# Side-chain choices in a nanobody against a plasmid killer protein

The starting design is a nanobody (VHH) of 123 residues, and its target is a bacterial plasmid maintenance system killer protein. The nanobody has no reliably predicted position on the target, so none of its contacts can be assigned at the outset. All structures and effects on binding described here are computed, and are best read as plausible estimates rather than measurements.

Target sequence: MILSFKDKETESFYHSGKSKVFPQEIQKRALLKLDALSYATNTKDLKAPPSNHLEKLSGNLQGFYNILINAKYRIIFKFDTNAYEVSILDYH

Starting design: AVQLQASGGGFVQPGGSLRLSCAASGFTSSIVIMGWFRQAPGKEREFVSAIRWIGGYTYYADSVKGRFTISRDNSKNTVYLQMNSLRAEDTATYYCAANAPDDGEGYGYTQYWGQGTQVTVSS

The predicted pose of the binder on its target:
Amino acid sequence: MILSFKDKETESFYHSGKSKVFPQEIQKRALLKLDALSYATNTKDLKAPPSNHLEKLSGNLQGFYNILINAKYRIIFKFDTNAYEVSILDYH
Amino acid sequence: AVQLQASGGGFVQPGGSLRLSCAASGFTSSIVIMGWFRQAPGKEREFVSAIRWIGGYTYYADSVKGRFTISRDNSKNTVYLQMNSLRAEDTATYYCAANAPDDGEGYGYTQYWGQGTQVTVSS
Repeated sequence: MILSFKDKETESFYHSGKSKVFPQEIQKRALLKLDALSYATNTKDLKAPPSNHLEKLSGNLQGFYNILINAKYRIIFKFDTNAYEVSILDYH
Repeated sequence: AVQLQASGGGFVQPGGSLRLSCAASGFTSSIVIMGWFRQAPGKEREFVSAIRWIGGYTYYADSVKGRFTISRDNSKNTVYLQMNSLRAEDTATYYCAANAPDDGEGYGYTQYWGQGTQVTVSS
């Protein structure tokens, strides 16, 4: 379950399934991954598919995980039993 | 008050079929996604299937893909789970769940749970 979002663009996208901000070509895949995150009860649930590339982050994002949307975008989040502070970021 | 009412469980032989339904009422904001979880005795609750309200995207656990089909009624806050080719390992209490914006809070989403309906697959 997702308890909170880090930014309102990601939250609005999760709610409606559409975004003016994120590229149209990623929106279907991004939405599928957000919904999979909302069902997860354990970070192990997010290891499949392997293309998620589940990783713990370090540095200024210490305490966050990420899963990839594509080569350019990712979802970051904190996780205990639920996901929180969820955001879609450009992966530069 | 928010209510999710699940029905359609029963006893069935292996290879048989059942159709579960879940009716949602009392929501003050739009449902985002609605679906099914199940729990067998002594096991953790596990995801089964879900359908997103806007866009109609469907999601299935690997263990049920190709056997179960989730759908919804466009005119109602109701989802259905058609369960075909049932197996003994599908025996569980099936719970309906819905994710919606939290009432009374300015931020966040809440997952609401219904009463379970029992599915028993046995010869």

Residues are numbered sequentially along each chain, not by an antibody scheme. Every edit is in the binder, whose three variable loops are CDR1, CDR2 and CDR3. Each mutant is compared with the parent sequence, meaning the best design so far.

## 1. Pro101→Tyr

Pro101→Tyr, in CDR3, is computed to be unfavorable. Proline restricts the backbone, whereas tyrosine frees it and adds a large aromatic ring, so the loop may lose a useful constraint. Neither version has a dependable pose to support that inference, and the parent sequence stays.

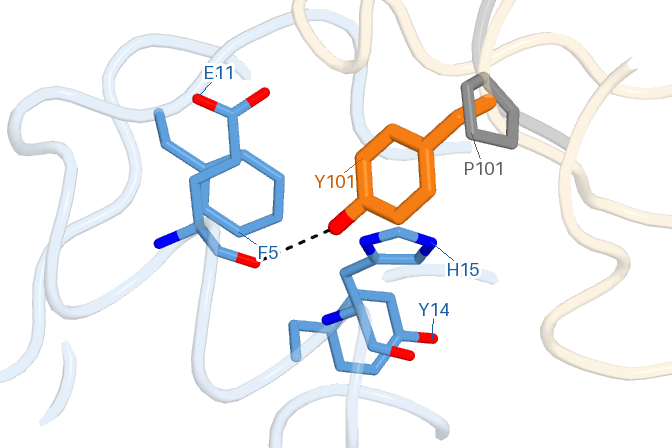
Pro101→Tyr, with the old side chain in gray, the new one in orange and target residues Phe5, Glu11, Tyr14 and His15 in blue. Here and below, any dashes link polar atoms that lie close in one sampled model; only those that persist from model to model count as bonds in the text.

## 2. Gln111→Arg

Predicted affinity is lower with Gln111→Arg, near the end of CDR3. A neutral amide gives way to a longer, positively charged side chain, which may suit this position less well. The binder's placement is uncertain before and after, and the edit is dropped.

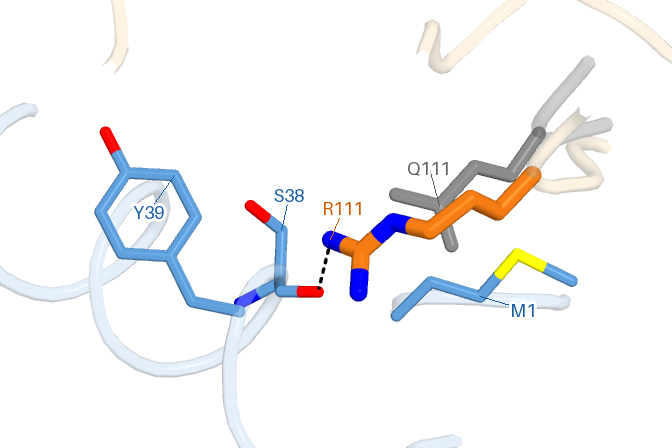
Gln111→Arg, shown with target Met1, Ser38 and Tyr39.

## 3. Tyr59→Arg and Tyr109→Phe

Together, Tyr59→Arg in CDR2 and Tyr109→Phe in CDR3 are expected to hurt. The first trades an aromatic ring for a charge, while the second keeps the ring but removes its hydrogen-bonding hydroxyl. No reliable contacts show which loss matters, and both tyrosines stay.

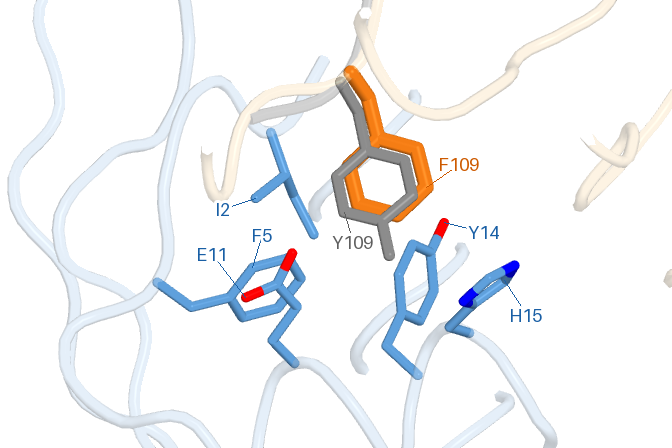
Tyr109→Phe, shown with target Ile2, Phe5, Glu11, Tyr14 and His15.

## 4. Pro101→Glu

The CDR3 edit Pro101→Glu is predicted to be damaging. It adds a negative charge beside the binder's own Asp102, Asp103 and Glu105. With no settled pose, the simplest guess is the one that also covers tyrosine: the loop loses proline's stiffness. Proline is retained.

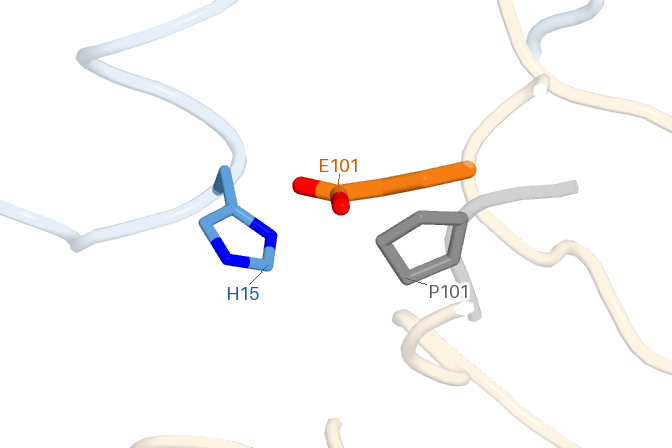
Pro101→Glu, shown with target His15.

## 5. Val32→Tyr

Val32→Tyr, in CDR1, lowers predicted affinity. Valine is compact and nonpolar, and tyrosine needs much more room as well as a partner or water for its hydroxyl. Crowding is possible, but the complex is too uncertain to locate a clash. The parent sequence is unchanged.

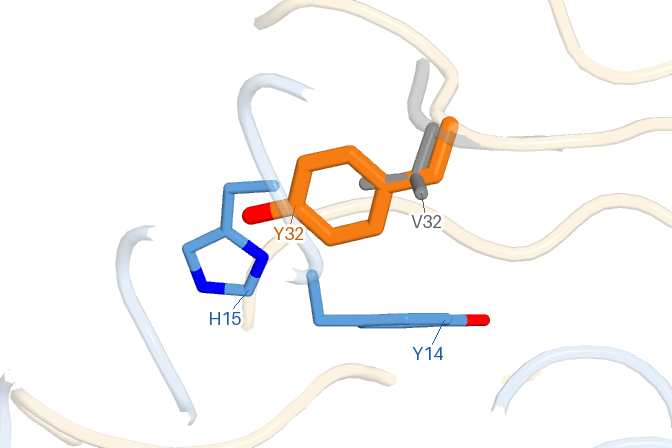
Val32→Tyr, shown with target Tyr14 and His15.

## 6. Ala50→Trp and Thr110→Trp

The mutant combining Ala50→Trp in CDR2 with Thr110→Trp in CDR3 is computed to be unfavorable. Two small residues become the largest one available. Tryptophan can bury a broad surface where there is space for it, but here the added bulk yields no well-defined interface. Neither edit is kept.

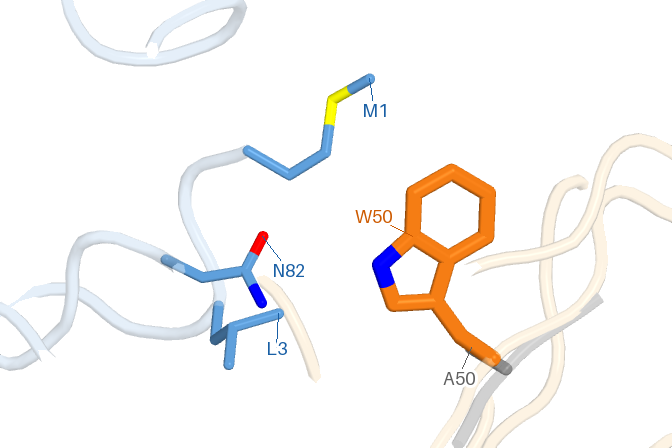
Ala50→Trp, with the parent laid onto the mutant's pose and target Met1, Leu3 and Asn82 drawn.

## 7. Val32→Met and Asn99→Gln

Val32→Met in CDR1 and Asn99→Gln in CDR3 are jointly predicted to be damaging. Each keeps its chemical class, nonpolar or amide, while gaining length and flexibility. Reach may therefore matter at one or both sites, although no trustworthy contacts confirm it. Both edits are set aside.

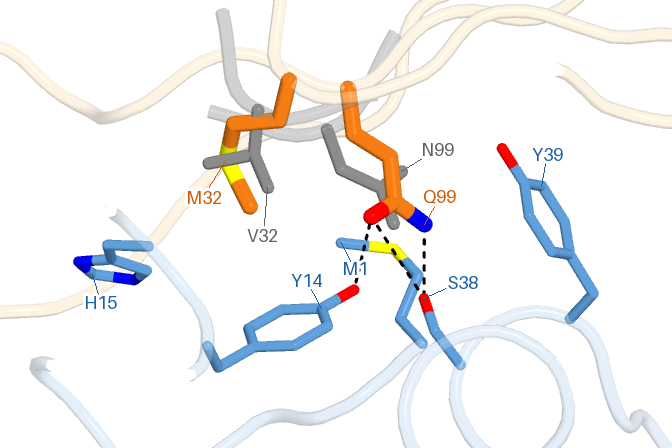
Asn99→Gln and Val32→Met, shown with target Met1, Tyr14, His15, Ser38 and Tyr39.

## 8. Pro101→Leu

Pro101→Leu is expected to hurt. Leucine preserves the nonpolar character of this CDR3 position, and the pose remains unresolved. Aromatic, acidic and aliphatic replacements all fall behind proline, which suggests that its compact ring or its backbone constraint is what counts. Pro101 stays.

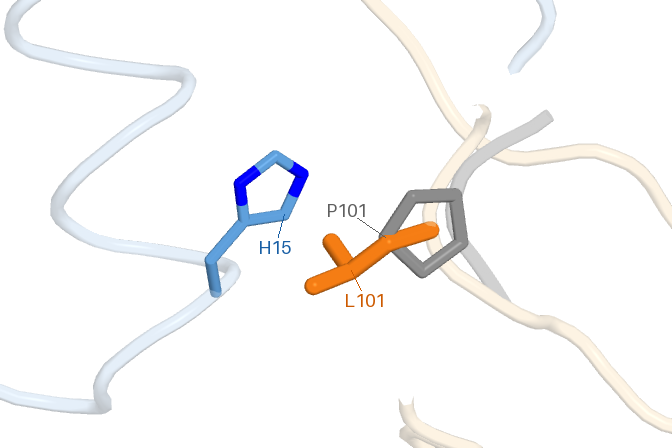
Pro101→Leu, shown with target His15.

## 9. Arg52→Lys

With Arg52→Lys in CDR2, predicted affinity is lower. Lysine keeps the positive charge but lacks arginine's flat guanidinium group, which can donate several hydrogen bonds at once. Charge alone seems insufficient, though neither design is placed firmly enough to identify a partner. Arginine is kept.

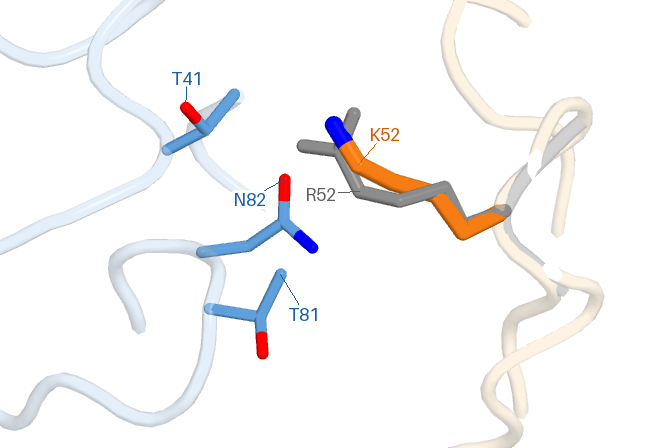
Arg52→Lys, with the parent laid onto the mutant's pose and target Thr41, Thr81 and Asn82 drawn.

## 10. Arg52→Gly and Gly108→Ala

Pairing Arg52→Gly in CDR2 with Gly108→Ala in CDR3 is computed to be unfavorable. One loop loses a whole side chain and becomes more flexible, while the other gains a methyl group that limits its backbone angles. Either could be costly, and the uncertain pose cannot distinguish them. The pair is discarded.

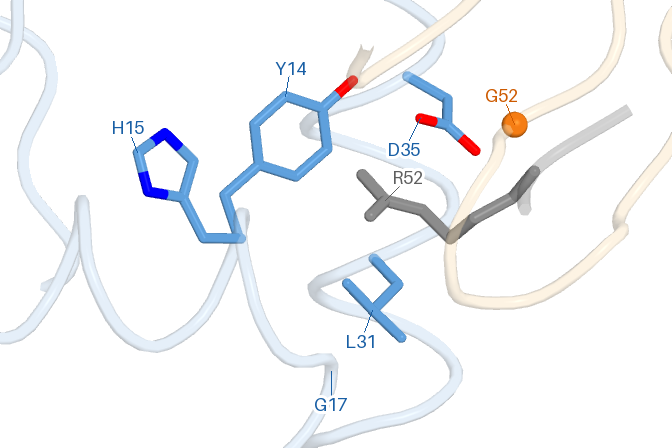
Arg52→Gly, shown with target Tyr14, His15, Gly17, Leu31 and Asp35.

## 11. Asn99→Arg

At the start of CDR3, Asn99→Arg is predicted to be damaging. Like the earlier glutamine, arginine lengthens the side chain, and it also adds charge. A short polar residue may fit the base of the loop better, an inference made without dependable contacts. Asn99 remains.

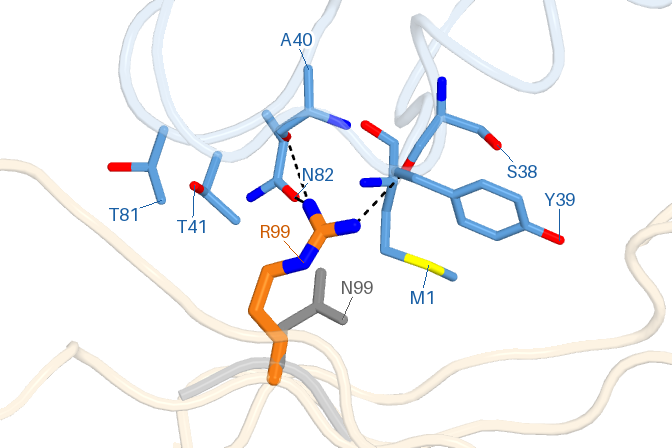
Asn99→Arg, with the parent laid onto the mutant's pose and target residues including Met1, Ser38, Tyr39 and Asn82 drawn.

## 12. Arg52→Asn and Tyr109→Arg

Predicted affinity falls when Arg52→Asn accompanies Tyr109→Arg. In effect, a positive charge moves from CDR2 to CDR3 and an aromatic ring disappears. The binder still lacks a clear position, so the cost cannot be traced to either edit. Neither goes forward.

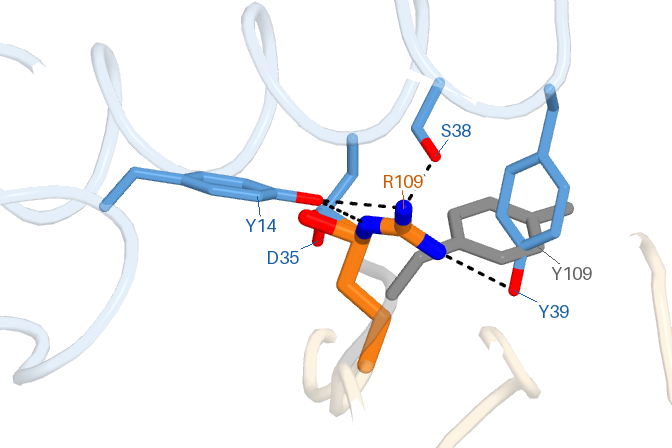
Tyr109→Arg, with the parent laid onto the mutant's pose and target Tyr14, Asp35, Ser38 and Tyr39 drawn.

## 13. Val32→Ser and Arg52→Tyr

The combination of Val32→Ser and Arg52→Tyr is expected to hurt. Serine takes nonpolar surface away from CDR1, and tyrosine removes a positive charge from CDR2. No credible interface emerges to explain the result, and the parent sequence stands.

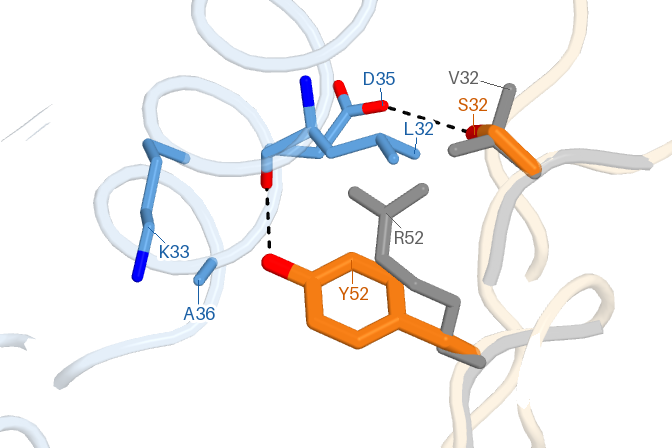
Arg52→Tyr and Val32→Ser, with the parent laid onto the mutant's pose and target Leu32, Lys33, Asp35 and Ala36 drawn.

## 14. Tyr109→Leu

Tyr109→Leu, in CDR3, is computed to be unfavorable. Leucine is hydrophobic but has neither a flat ring nor a hydroxyl. Although the pose is undetermined, this mutant isolates the position and suggests that tyrosine supplies more than nonpolar bulk. Tyrosine is retained.

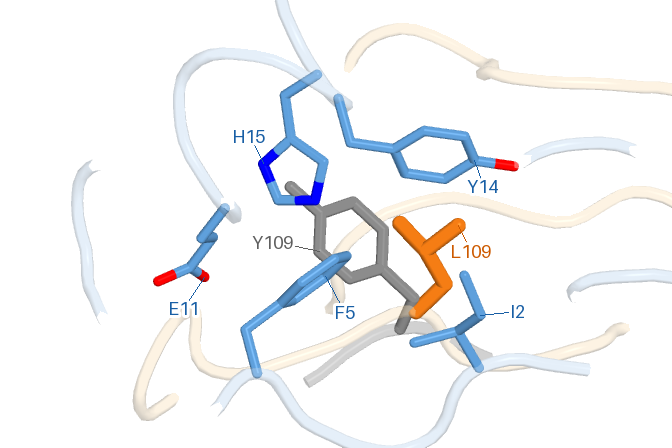
Tyr109→Leu, shown with target Ile2, Phe5, Glu11, Tyr14 and His15.

## 15. Arg52→Tyr

On its own, Arg52→Tyr gives lower predicted affinity, so this CDR2 edit carries a cost even without Val32→Ser. Contacts again cannot be assigned. Taken with lysine, the result suggests that the position benefits from arginine's particular combination of charge and shape. The starting design remains the parent sequence.

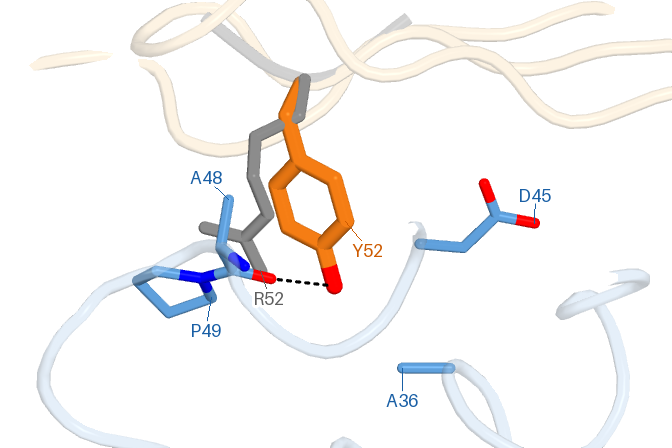
Arg52→Tyr, with the parent laid onto the mutant's pose and target Ala36, Asp45, Ala48 and Pro49 drawn.

## 16. Gln111→Asn

Predicted affinity is far higher with Gln111→Asn in CDR3. Where the parent sequence has no definite placement, the mutant settles onto the target, with binder Asn111 resting against target Met1 and hydrogen-bonding to target Asn82.

Asparagine carries the same amide as glutamine on a chain one methylene shorter. The shorter reach plausibly lets the loop lie close to the target's N-terminus while the amide meets a polar partner. Without a reliable earlier pose, it is unclear whether these local contacts explain so large a gain. This mutant becomes the parent sequence.

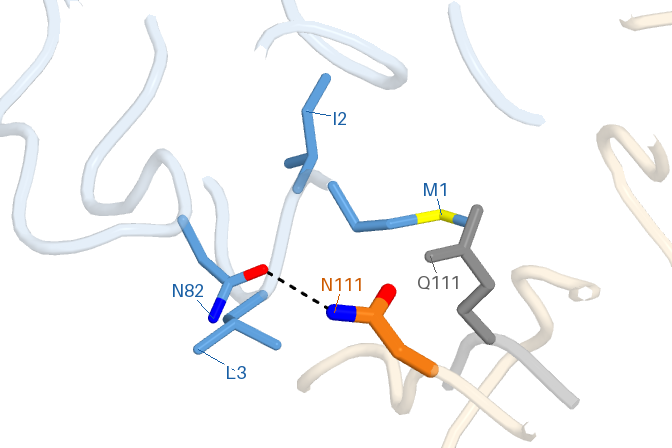
Gln111→Asn, shown with target Met1, Ile2, Leu3 and Asn82.

## 17. Asp103→Arg

Asp103→Arg, also in CDR3, is expected to help. Neither side chain makes lasting contact with the target, so direct interactions do not explain the result. The changes appear elsewhere: binder Phe37 now lies against target Met1, and binder Tyr109 gains a hydrogen bond to target Glu11.

Reversing a charge beside the binder's Asp102 and Glu105 may ease repulsion within the loop and alter how it is presented. The edit is carried forward alongside Asn111.

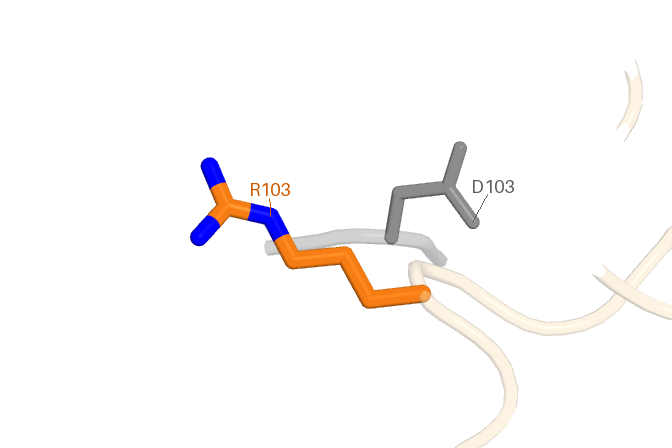
Asp103→Arg, with no target residue near enough to be drawn.

## 18. Ile54→Ser and Asn111→Trp

Together, Ile54→Ser in CDR2 and Asn111→Trp in CDR3 are computed to be favorable. Binder Ile54 only grazes target Ser16, whereas the smaller, polar serine forms a hydrogen bond to that residue's backbone. At binder position 111, tryptophan gives up the hydrogen bond to target Asn82 but keeps contact with Met1. It also spreads across target Ser38 and Tyr39 and hydrogen-bonds to the Ser38 backbone, so its broad ring appears well suited to this patch.

The surrounding interface adjusts. Binder Ile33 gains contact with target Tyr14, and binder Tyr109 adds a hydrogen bond to target His15 and another, backbone to backbone, with target Ile2. Meanwhile, binder Val32 loses contact with target His15, and binder Phe37 with target Met1 and Thr41. Because the edits arrive together, neither can take the credit alone. Both are kept.

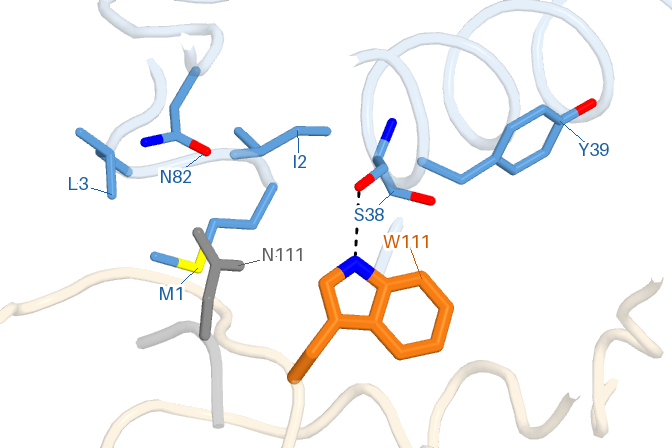
Asn111→Trp, shown with target Met1, Ile2, Leu3, Ser38, Tyr39 and Asn82.

## What this target wants from a binder

Mutant 18 is the best design overall, with far higher predicted affinity than the start. Its net edits are Ile54→Ser, Asp103→Arg and Gln111→Trp.

Final design: AVQLQASGGGFVQPGGSLRLSCAASGFTSSIVIMGWFRQAPGKEREFVSAIRWSGGYTYYADSVKGRFTISRDNSKNTVYLQMNSLRAEDTATYYCAANAPDRGEGYGYTWYWGQGTQVTVSS

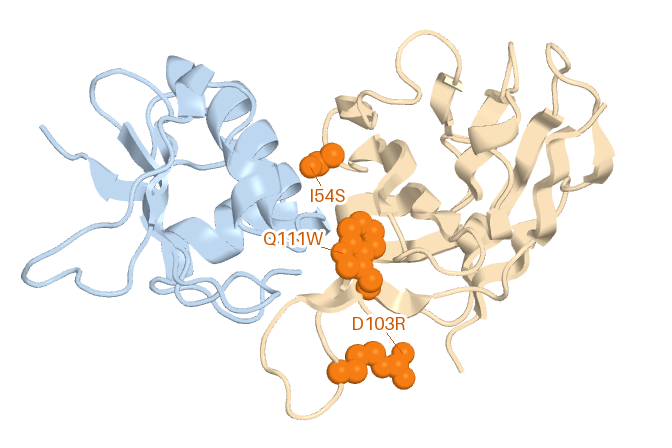
The whole final complex, with the target in pale blue, the binder in pale orange and side chains that differ from the start as orange spheres.

This interface is modelled with confidence, and it offers possible reasons for the earlier outcomes. Around target Tyr14 and His15, the predictions favor a tyrosine supported by compact residues. Binder Tyr109 nestles against target Phe5, Glu11, Tyr14 and His15 and hydrogen-bonds to His15, a combination leucine cannot reproduce. Binder Val32 and Ile33 touch target Tyr14, binder Asn99 hydrogen-bonds to it, and binder Pro101 leans on target His15.

Along the helical surface around target Asp35, they favor arginine among aromatic rings. Binder Arg52 forms a salt bridge with Asp35, lies against Leu31 and hydrogen-bonds to the Tyr14 backbone, which may be why even lysine falls short. Binder Tyr57 covers target Lys28, Leu31 and Leu32. Binder Tyr59 contacts target Leu32 and Tyr39 and hydrogen-bonds to Asp35, while the binder's framework residue Phe47 also meets Tyr39.

Near target Met1, binder position 111 does better with asparagine than with glutamine or arginine, and the best design pairs tryptophan there with serine at position 54, each bonding to target backbone. Arginine is preferred over aspartate at binder position 103, apparently for indirect reasons. The predictions argue against replacing Arg52, Pro101 or Tyr109, enlarging Val32 or Asn99, or placing tryptophans at positions 50 and 110 together.